# Antibody Fv variants against a nematode RH1 domain-containing protein

Target, an RH1 domain-containing protein from Nematoda: MVSTEFACVMADSPSRNVTVVDIYDLAAVIGKDFERLIELFGSENFVSLLPKVISALELLESFAGRNERENQEIDRLKCAVERLEAEKRERKEGVLKFQQVFIC

Starting Fv, numbered sequentially along each chain: VH: QVQLVQSGGEVKKPGASVKVSCKASGYTFTGYIISWVRQAPGQGLEWMGWIIPHSGDTNYEQKFQGRVTMTTDTSTGTAYMELRSLTSDDTAVYYCARGHDGPGSIFSYGILGVWGQGTTVTVSS VL: DIQLTQSPDSLAVSLGERATINCKSSQSLRSLFYPRDGLAWYQQKPGQPPKLLIYWADERASGVPDRFSGSGSGTDFTLTISSLQAEDVAVYYCQQFKSLTWTFGGGTKVDIK

Here is the predicted structure of the unmutated complex.
């Protein structure tokens, strides 16, 4: 059984998973490149491309946000399970102590 | 002068179609997205969609999918919005609008800085 | 879709007093490419098209008087008219442009008390 430290301490950072912050960092890099291209070649050549890129990035943002919320819920549930297992052990110990008192 | 001049008001029967024109002047027509927004009497603003004149690409609000067609004629600098299968719920003032020039405007087409005067479409039986 | 809720639906303010209009978004309006929120404010007078007042939440459009200001971030935004003038009687709309499918708030009617 995995240690209970994991249940009530925050899970590992999602640094190996794509996060909402990662999507905004990617968007900022793409935005800088668009600014340079528009300065060099004018905006007319990129008007149709920008909405498509925005659409793709919005989709990535949505997926990253869902993953983050799911990971937070998993961590919450792990903590809840550990609390309930600890309570179960305390109840069993209480029953054993009660049985010992009655013998005497 | 940047200007959007729309066609005149129209009265239609249910089931008909309407095509509103929006004549642009004073700027490079193909450099900006054109949006269409409507307003029913006494109601708020409702975005219908936008069109990219350069490519003809469109993005329609879900409510209008299948009923609306937006087009442009780049040789005349004119945008068109056609709404089909009209009902009384389509009675509204229809506006065309162009993106704003300003800080950060290249990253958003939804900042509506220039508006047409509006075209009243009345649908009655 | 991103929904915008304006409050109040209407308000009456004495000349020279402050008017405050709120707009709440169903989700964050943080823009992907630009470090600003994708929110604009429009003024509409009877029989006229809307007029852009504020964009990027707090940027005044050219020719808009200094008494108009925008504030807020994320999901909660405010339009403030610091000293209401007679010509400010209008309906005010917020609009999000964070996504490619734009939406407007329901509007706030501002009148002179």
């Amino acid at each position: 059984m995995v240690s209970t430290e994991f249940a009530c301490v925050m899970a590992d950072s999602p640094s190996r998973n794509v996060t909402v912050v990662d999507i905004y960092d990617l968007a900022a890099v793409i935005g800088k490149d668009f600014e340079r291209l528009i300065e060099l070649f004018g905006s007319e050549n990129f008007v149709s491309l920008l909405p498509k890129v925005i659409s793709a990035l919005e989709l990535l943002e949505s997926f990253a946000g869902r993953n983050e919320r799911e990971n937070q819920e998993i961590d919450r549930l792990k903590c809840a399970v550990e609390r309930l297992e600890a309570e179960k052990r305390e109840r069993k110990e209480g029953v054993l102590k009660f049985q010992q008192v009655f013998i005497c | 002068q940047v200007q959007l001049v729309q066609s005149g008001g129209e009265v239609k029967k249910p089931g008909a179609s309407v095509k509103v024109s929006c004549k642009a002047s004073g700027y490079t027509f193909t450099g900006y997205i054109i949006s269409w927004v409507r307003q029913a009497p006494g109601q708020g603003l409702e975005w219908m969609g936008w069109i990219i004149p350069h490519s003809g690409d469109t993005n329609y609000e879900q409510k209008f999918q299948g009923r609306v067609t937006m087009t442009t004629d780049t040789s005349t600098g004119t945008a068109y919005m056609e709404l089909r299968s009209l009902t009384s719920d389509d009675t509204a003032v229809y506006y065309c609008a162009r993106g704003h020039d300003g800080p950060g405007s290249i990253f958003s087409y939804g900042i509506l800085g220039v508006w047409g005067q509006g075209t009243t479409v009345t649908v009655s039986s | 879709d991103i929904q915008l809720t304006q409050s109040p639906d209407s308000l009456a303010v004495s000349l020279g007093e402050r008017a405050t209009i709120n707009c709440k978004s169903s989700q964050s309006l943080r823009s992907l490419f630009y470090p600003r929120d994708g929110l604009a404010w429009y003024q509409q007078k009877p029989g006229q098209p809307p007029k852009l007042l504020i964009y990027w939440a707090d940027e005044r459009a050219s020719g808009v008087p200094d008494r108009f200001s925008g504030s807020g971030s994320g999901t909660d935004f405010t339009l403030t008219i610091s000293s209401l003038q007679a010509e400010d009687v209008a309906v005010y709309y917020c609009q999000q442009f964070k996504s490619l499918t734009w939406t407007f708030g329901g509007g706030t009617k501002v009148d002179i008390k």

All structures and binding effects described here were computed, and none was tested by experiment.

## Contacts with target Tyr24 and the Val47–Glu58 stretch

The first variant carried H:Tyr109Phe in CDR-H3 (H: and L: mark the heavy and light chains; target residues have no prefix). The tyrosine lay against Leu50 and Pro51 and hydrogen-bonded to the Val47 backbone. The edit was predicted to be neutral, and the starting design remained the running best. Phenylalanine kept the packing without the hydrogen bond, suggesting that the hydroxyl contributed little.

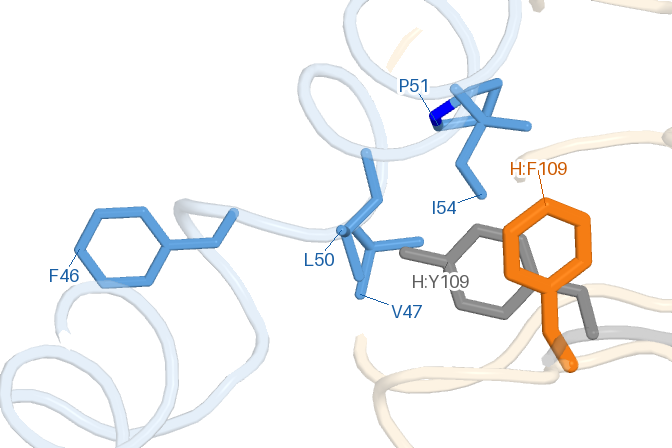
H:Tyr109Phe, with the old side chain in gray, the new one in orange and target residues, including Val47, Leu50 and Pro51, in blue. Throughout, dashed lines are the polar contacts of just the one model drawn; the text follows the consensus of the predictions, so the two can differ.

L:Leu32Glu replaced a CDR-L1 leucine that touched Tyr24, Leu57 and Glu58. It was expected to reduce affinity greatly and was discarded. The glutamate could not be placed reliably, but it probably sacrificed nonpolar contact while bringing a negative charge close to Glu58 and Glu61.

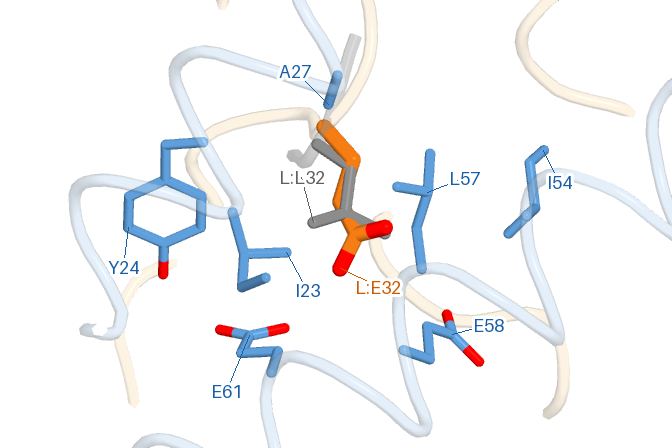
L:Leu32Glu beside target Tyr24, Leu57, Glu58 and Glu61.

H:Asp57Gly + L:Leu100Gly removed a CDR-H2 side chain salt-bridged to Lys52 and a CDR-L3 side chain resting on Pro51, Ile54 and Ser55. The pair was predicted to be deleterious and was dropped. Neither glycine had a well-defined position in the model. Lost charge pairing, lost packing or greater loop flexibility could each have been responsible.

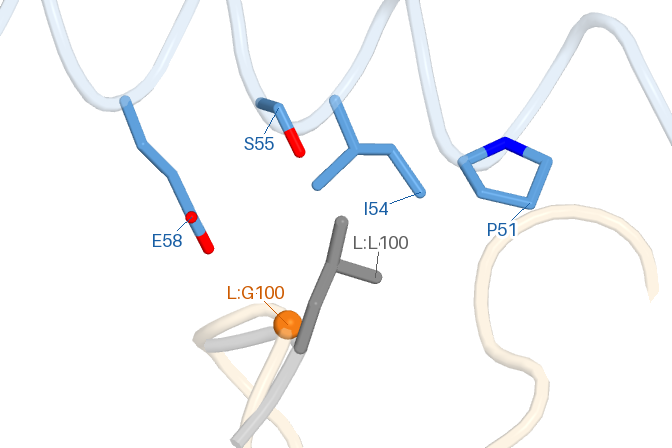
L:Leu100Gly with target Pro51, Ile54, Ser55 and Glu58.

## Heavy-chain loops near target Phe34 and Val47

In H:Ile33Phe + H:Ile106Phe, the first isoleucine, in CDR-H1, had only grazed Val47 and Pro51, while the second, in CDR-H3, had contacted Glu35 and Ile38. This variant was expected to enhance affinity and became the running best. H:Phe33 settled against Val47 and Pro51, and H:Phe106 reached Phe34, Ile38, Ser43, Phe46, Val47 and Leu50. Nearby, H:Phe107 gained Phe34, H:Tyr109 gained Ile54 but lost its hydrogen bond, and L:Leu32 lost Glu58. The larger rings probably covered this mostly hydrophobic helical surface more fully, although neither edit was tested alone.

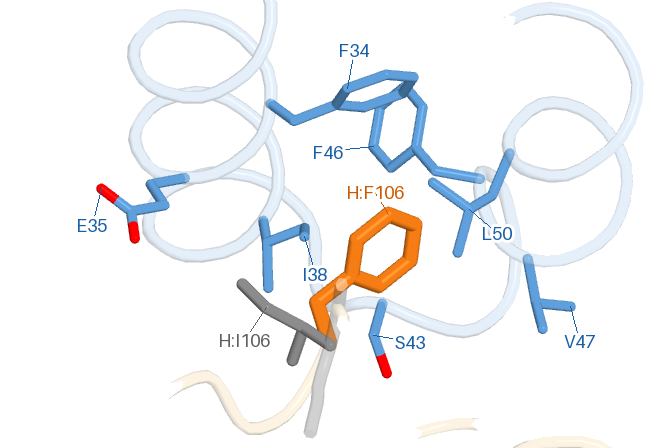
H:Ile106Phe among target Phe34, Ile38, Phe46, Val47 and Leu50.

## Light-chain loops and the heavy-chain periphery

L:Lys98Ser altered a CDR-L3 lysine that formed a salt bridge with Glu61. The edit was predicted to be deleterious and was not kept. Serine made no persistent contact with the target, and the hydrogen bond between the L:Arg30 backbone and Tyr24 also disappeared. A long, positive side chain appeared to suit this acidic region.

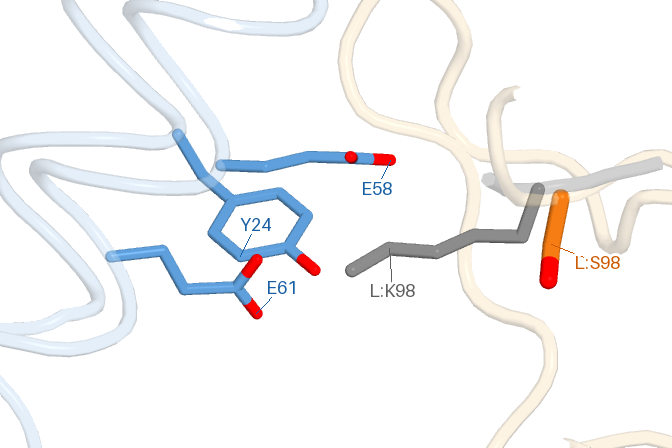
L:Lys98Ser near target Tyr24, Glu58 and Glu61.

At the adjacent position, L:Ser99Arg replaced a serine in marginal contact with Glu58. Its predicted effect was neutral, so the running best stood. Arginine lay against Glu58 and formed salt bridges with Glu58 and Glu61, but the L:Lys98 salt bridge and the L:Arg30 backbone hydrogen bond were lost. Gains and losses may have cancelled.

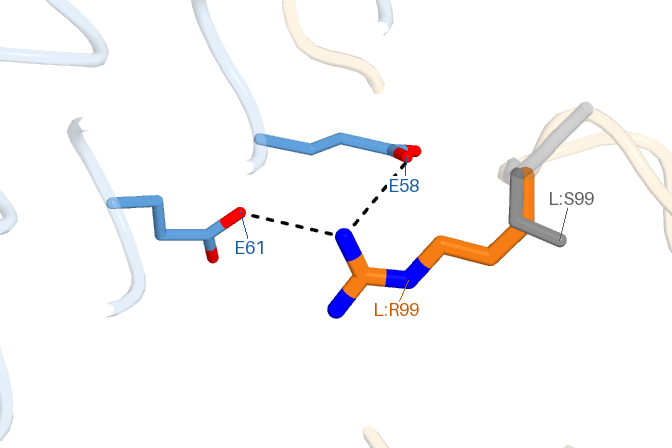
L:Ser99Arg with target Glu58 and Glu61.

L:Phe33Leu changed a CDR-L1 ring that by then contacted Ala27, Ile30, Gly31, Phe34, Leu50, Val53, Ile54 and Leu57. The edit was predicted to be beneficial and was carried forward. Leucine retained all these partners except Leu50, and L:Leu32 regained Glu58. The smaller, still hydrophobic side chain may have fitted more comfortably between the target helices, though the contacts alone did not establish why it was favored.

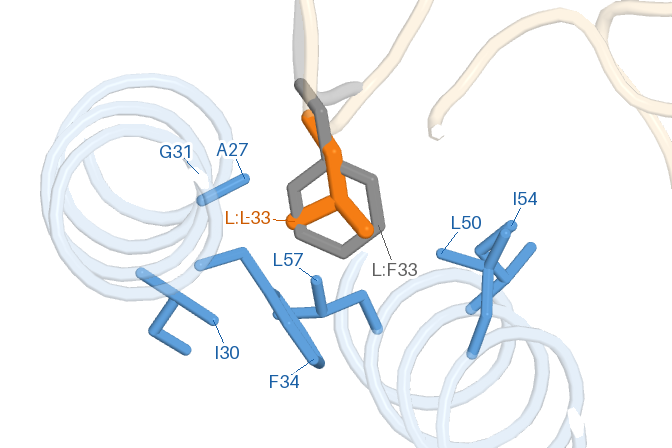
L:Phe33Leu among target Ala27, Ile30, Gly31, Phe34, Ile54 and Leu57.

H:Gly31Tyr + L:Ser99Arg combined an edit to a CDR-H1 glycine that skimmed Glu44 and Val47 with the earlier replacement of the serine near Glu58. Affinity was expected to remain about the same, and neither edit was retained. Tyrosine rested on Glu44, and arginine again paired with Glu58 and Glu61, this time without displacing other contacts. The cost of removing water from these charged groups may have offset the added interactions.

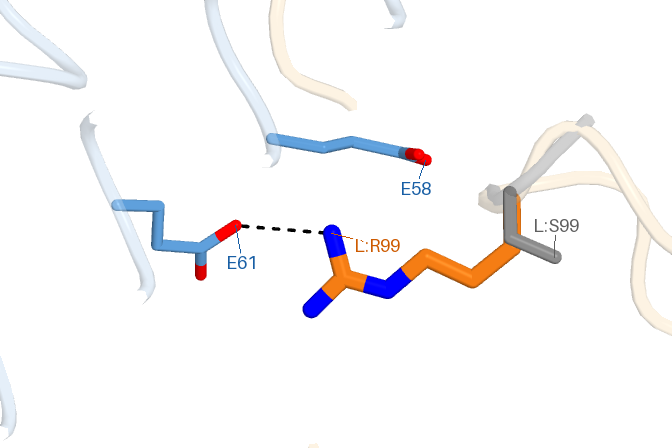
L:Ser99Arg alongside target Glu58 and Glu61.

L:Arg30Val replaced a CDR-L1 arginine that leaned on Tyr24 and hydrogen-bonded to it through the backbone. The variant was predicted to be neutral and was set aside. Valine preserved both interactions, implying that neither required a positive charge.

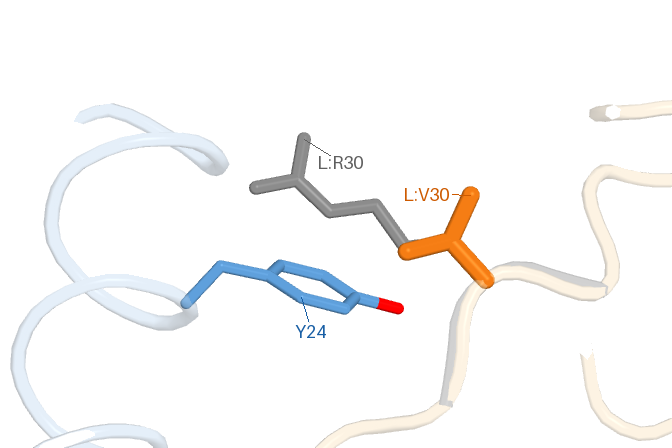
L:Arg30Val next to target Tyr24.

H:Ser55Ala + L:Leu33Ser altered a CDR-H2 serine that brushed Ser48 and the leucine lodged among Ala27, Ile30, Gly31, Phe34, Val53, Ile54 and Leu57. Together the edits were expected to reduce affinity, and both were rejected. H:Ala55 still brushed Ser48, whereas L:Ser33 kept only Ile54. Vacating the hydrophobic site was the likelier cause, although the edits were not separated.

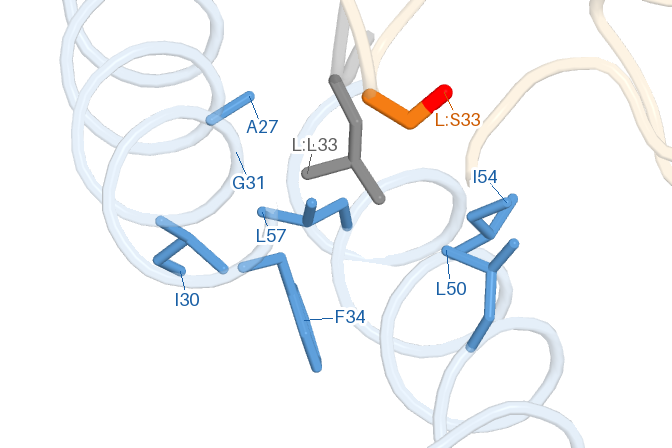
L:Leu33Ser with target Ala27, Ile30, Phe34, Ile54 and Leu57.

L:Leu32Tyr exchanged a leucine that now touched Tyr24, Ala27, Leu57 and Glu58. Predicted to be beneficial, it joined the running best. Tyrosine gave up Ala27 but kept the other partners, extended to Ile54 and Glu61, and hydrogen-bonded to Glu61. The L:Arg30 backbone hydrogen bond was lost. Unlike the glutamate tried here earlier, tyrosine offered a broad packing surface and an uncharged hydrogen-bond donor, which plausibly suited this mixed nonpolar and acidic patch.

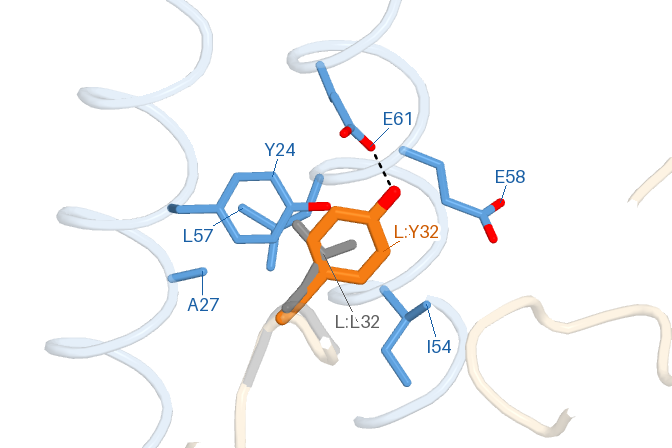
L:Leu32Tyr amid target Tyr24, Ile54, Leu57, Glu58 and Glu61.

## CDR-H2, CDR-H3 and the CDR-L1 contact with target Tyr24

H:Ser55Asp + H:Tyr109Ser changed the serine at the edge of Ser48 and a tyrosine whose only remaining partner was Leu50. The combination was predicted to be neutral and was not adopted. Aspartate formed a salt bridge with Lys52, while H:Ser109 had no lasting hold on the target. The new charge pair may have compensated for lost packing, or both changes may have mattered little.

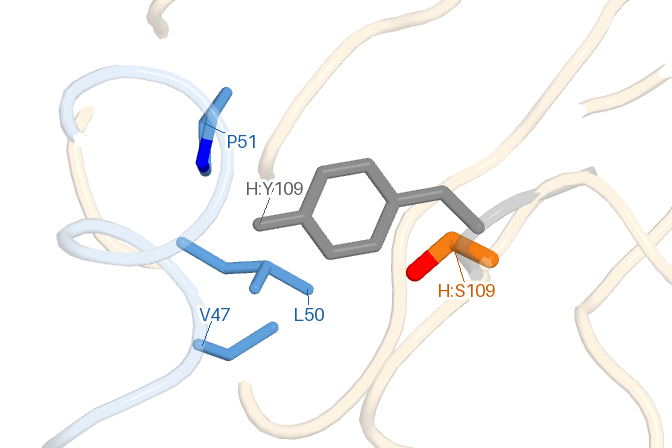
H:Tyr109Ser near target Val47, Leu50 and Pro51.

L:Arg30Phe put an aromatic ring in place of the arginine, which still lay against Tyr24. This was expected to reduce affinity, so arginine stayed. Phenylalanine failed to engage the target consistently, and contacts were lost between H:Phe106 and Val47, H:Phe107 and Glu35, and L:Tyr32 and Ile54. Because valine had been tolerated, a shift in the binding pose caused by the rigid ring seemed more likely than a need for charge.

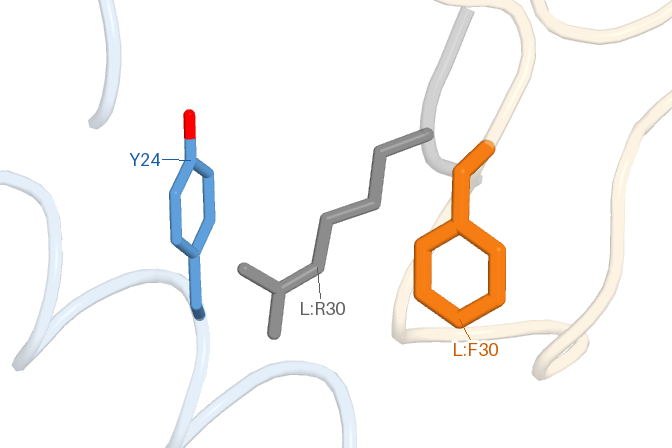
L:Arg30Phe beside target Tyr24.

H:Tyr109Trp enlarged the CDR-H3 ring that touched Leu50. No appreciable change in affinity was predicted, and tyrosine was kept. Tryptophan contacted Ile54 as well as Leu50. Taken with the phenylalanine and serine variants, this suggested that the interface depended only weakly on this side chain.

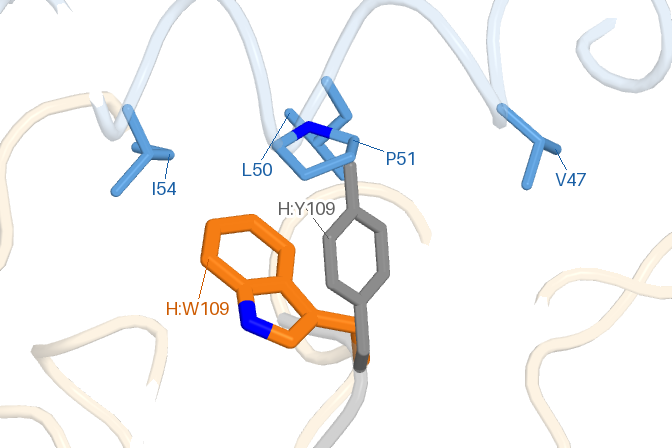
H:Tyr109Trp with target Val47, Leu50, Pro51 and Ile54.

L:Arg30Ile substituted a branched aliphatic residue for the arginine resting on Tyr24. It was predicted to be neutral, leaving the running best unchanged. Isoleucine maintained the Tyr24 contact, as valine had, consistent with fit mattering more than charge at this position.

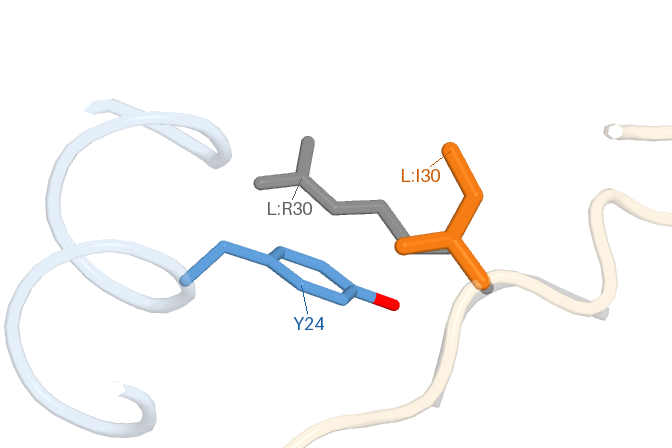
L:Arg30Ile next to target Tyr24.

H:Phe107Val shortened a CDR-H3 side chain that covered Gly31, Phe34 and Glu35. Affinity was expected to be essentially unchanged, and the edit was not taken up. Valine kept Phe34 and Glu35, while H:Phe106 lost Phe46 and Val47 and the H:Gly31 backbone gained a hydrogen bond to Ser43. A smaller hydrophobic residue appeared sufficient, perhaps helped by that new bond.

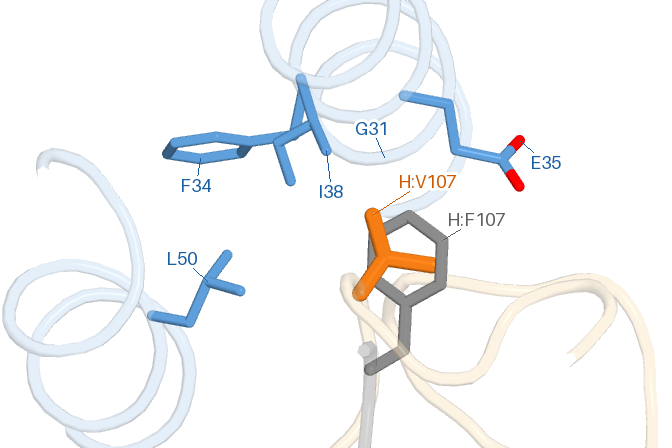
H:Phe107Val near target Gly31, Phe34, Glu35 and Ile38.

## The complete interface

The best design overall carried H:Ile33Phe + H:Ile106Phe + L:Leu32Tyr + L:Phe33Leu. Its interface was modeled with confidence, and together these edits were expected to enhance affinity greatly over the starting Fv.

Final sequence: VH: QVQLVQSGGEVKKPGASVKVSCKASGYTFTGYFISWVRQAPGQGLEWMGWIIPHSGDTNYEQKFQGRVTMTTDTSTGTAYMELRSLTSDDTAVYYCARGHDGPGSFFSYGILGVWGQGTTVTVSS VL: DIQLTQSPDSLAVSLGERATINCKSSQSLRSYLYPRDGLAWYQQKPGQPPKLLIYWADERASGVPDRFSGSGSGTDFTLTISSLQAEDVAVYYCQQFKSLTWTFGGGTKVDIK

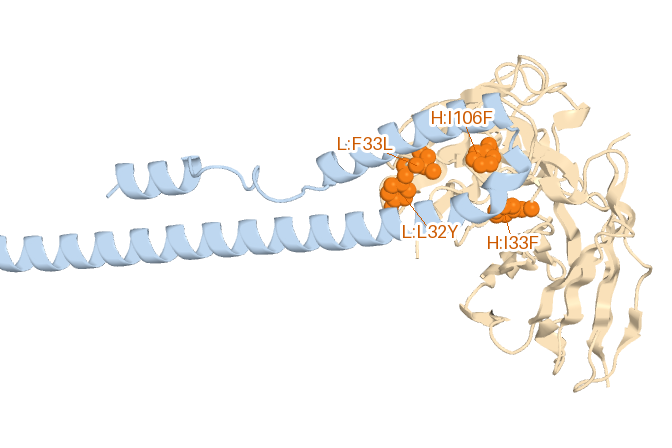
The final complex, with the target in pale blue, the binder in pale orange and side chains that differ from the start as orange spheres.

The predictions favored close hydrophobic coverage of the target helices. In the heavy chain, H:Phe33 and H:Phe106, favored as a pair, spanned the surface from Phe34 and Ile38 to Val47 and Pro51, with H:Trp50 and H:Ile52 also bordering Pro51. In the light chain, L:Leu33 was preferred to phenylalanine in the site around Ile30, Val53 and Leu57. L:Tyr32 combined aromatic packing with a hydrogen bond to Glu61, and L:Leu100 covered Pro51, Ile54 and Ser55.

Around this core, the predictions favored keeping complementary charges: H:Asp57 opposite Lys52, although it was edited only together with L:Leu100, and L:Lys98, which first paired with Glu61 but hydrogen-bonded to Tyr24 in the final model. Variants with additional salt bridges brought no net predicted gain. H:Tyr109 tolerated other aromatic residues, H:Phe107 tolerated valine, and L:Arg30 tolerated valine or isoleucine.

The models disfavored a negative charge in place of L:Tyr32, phenylalanine in place of L:Arg30 and serine in place of L:Lys98. On the evidence of paired edits, they also argued against a small polar residue in place of L:Leu33 and against stripping the side chains from both H:Asp57 and L:Leu100.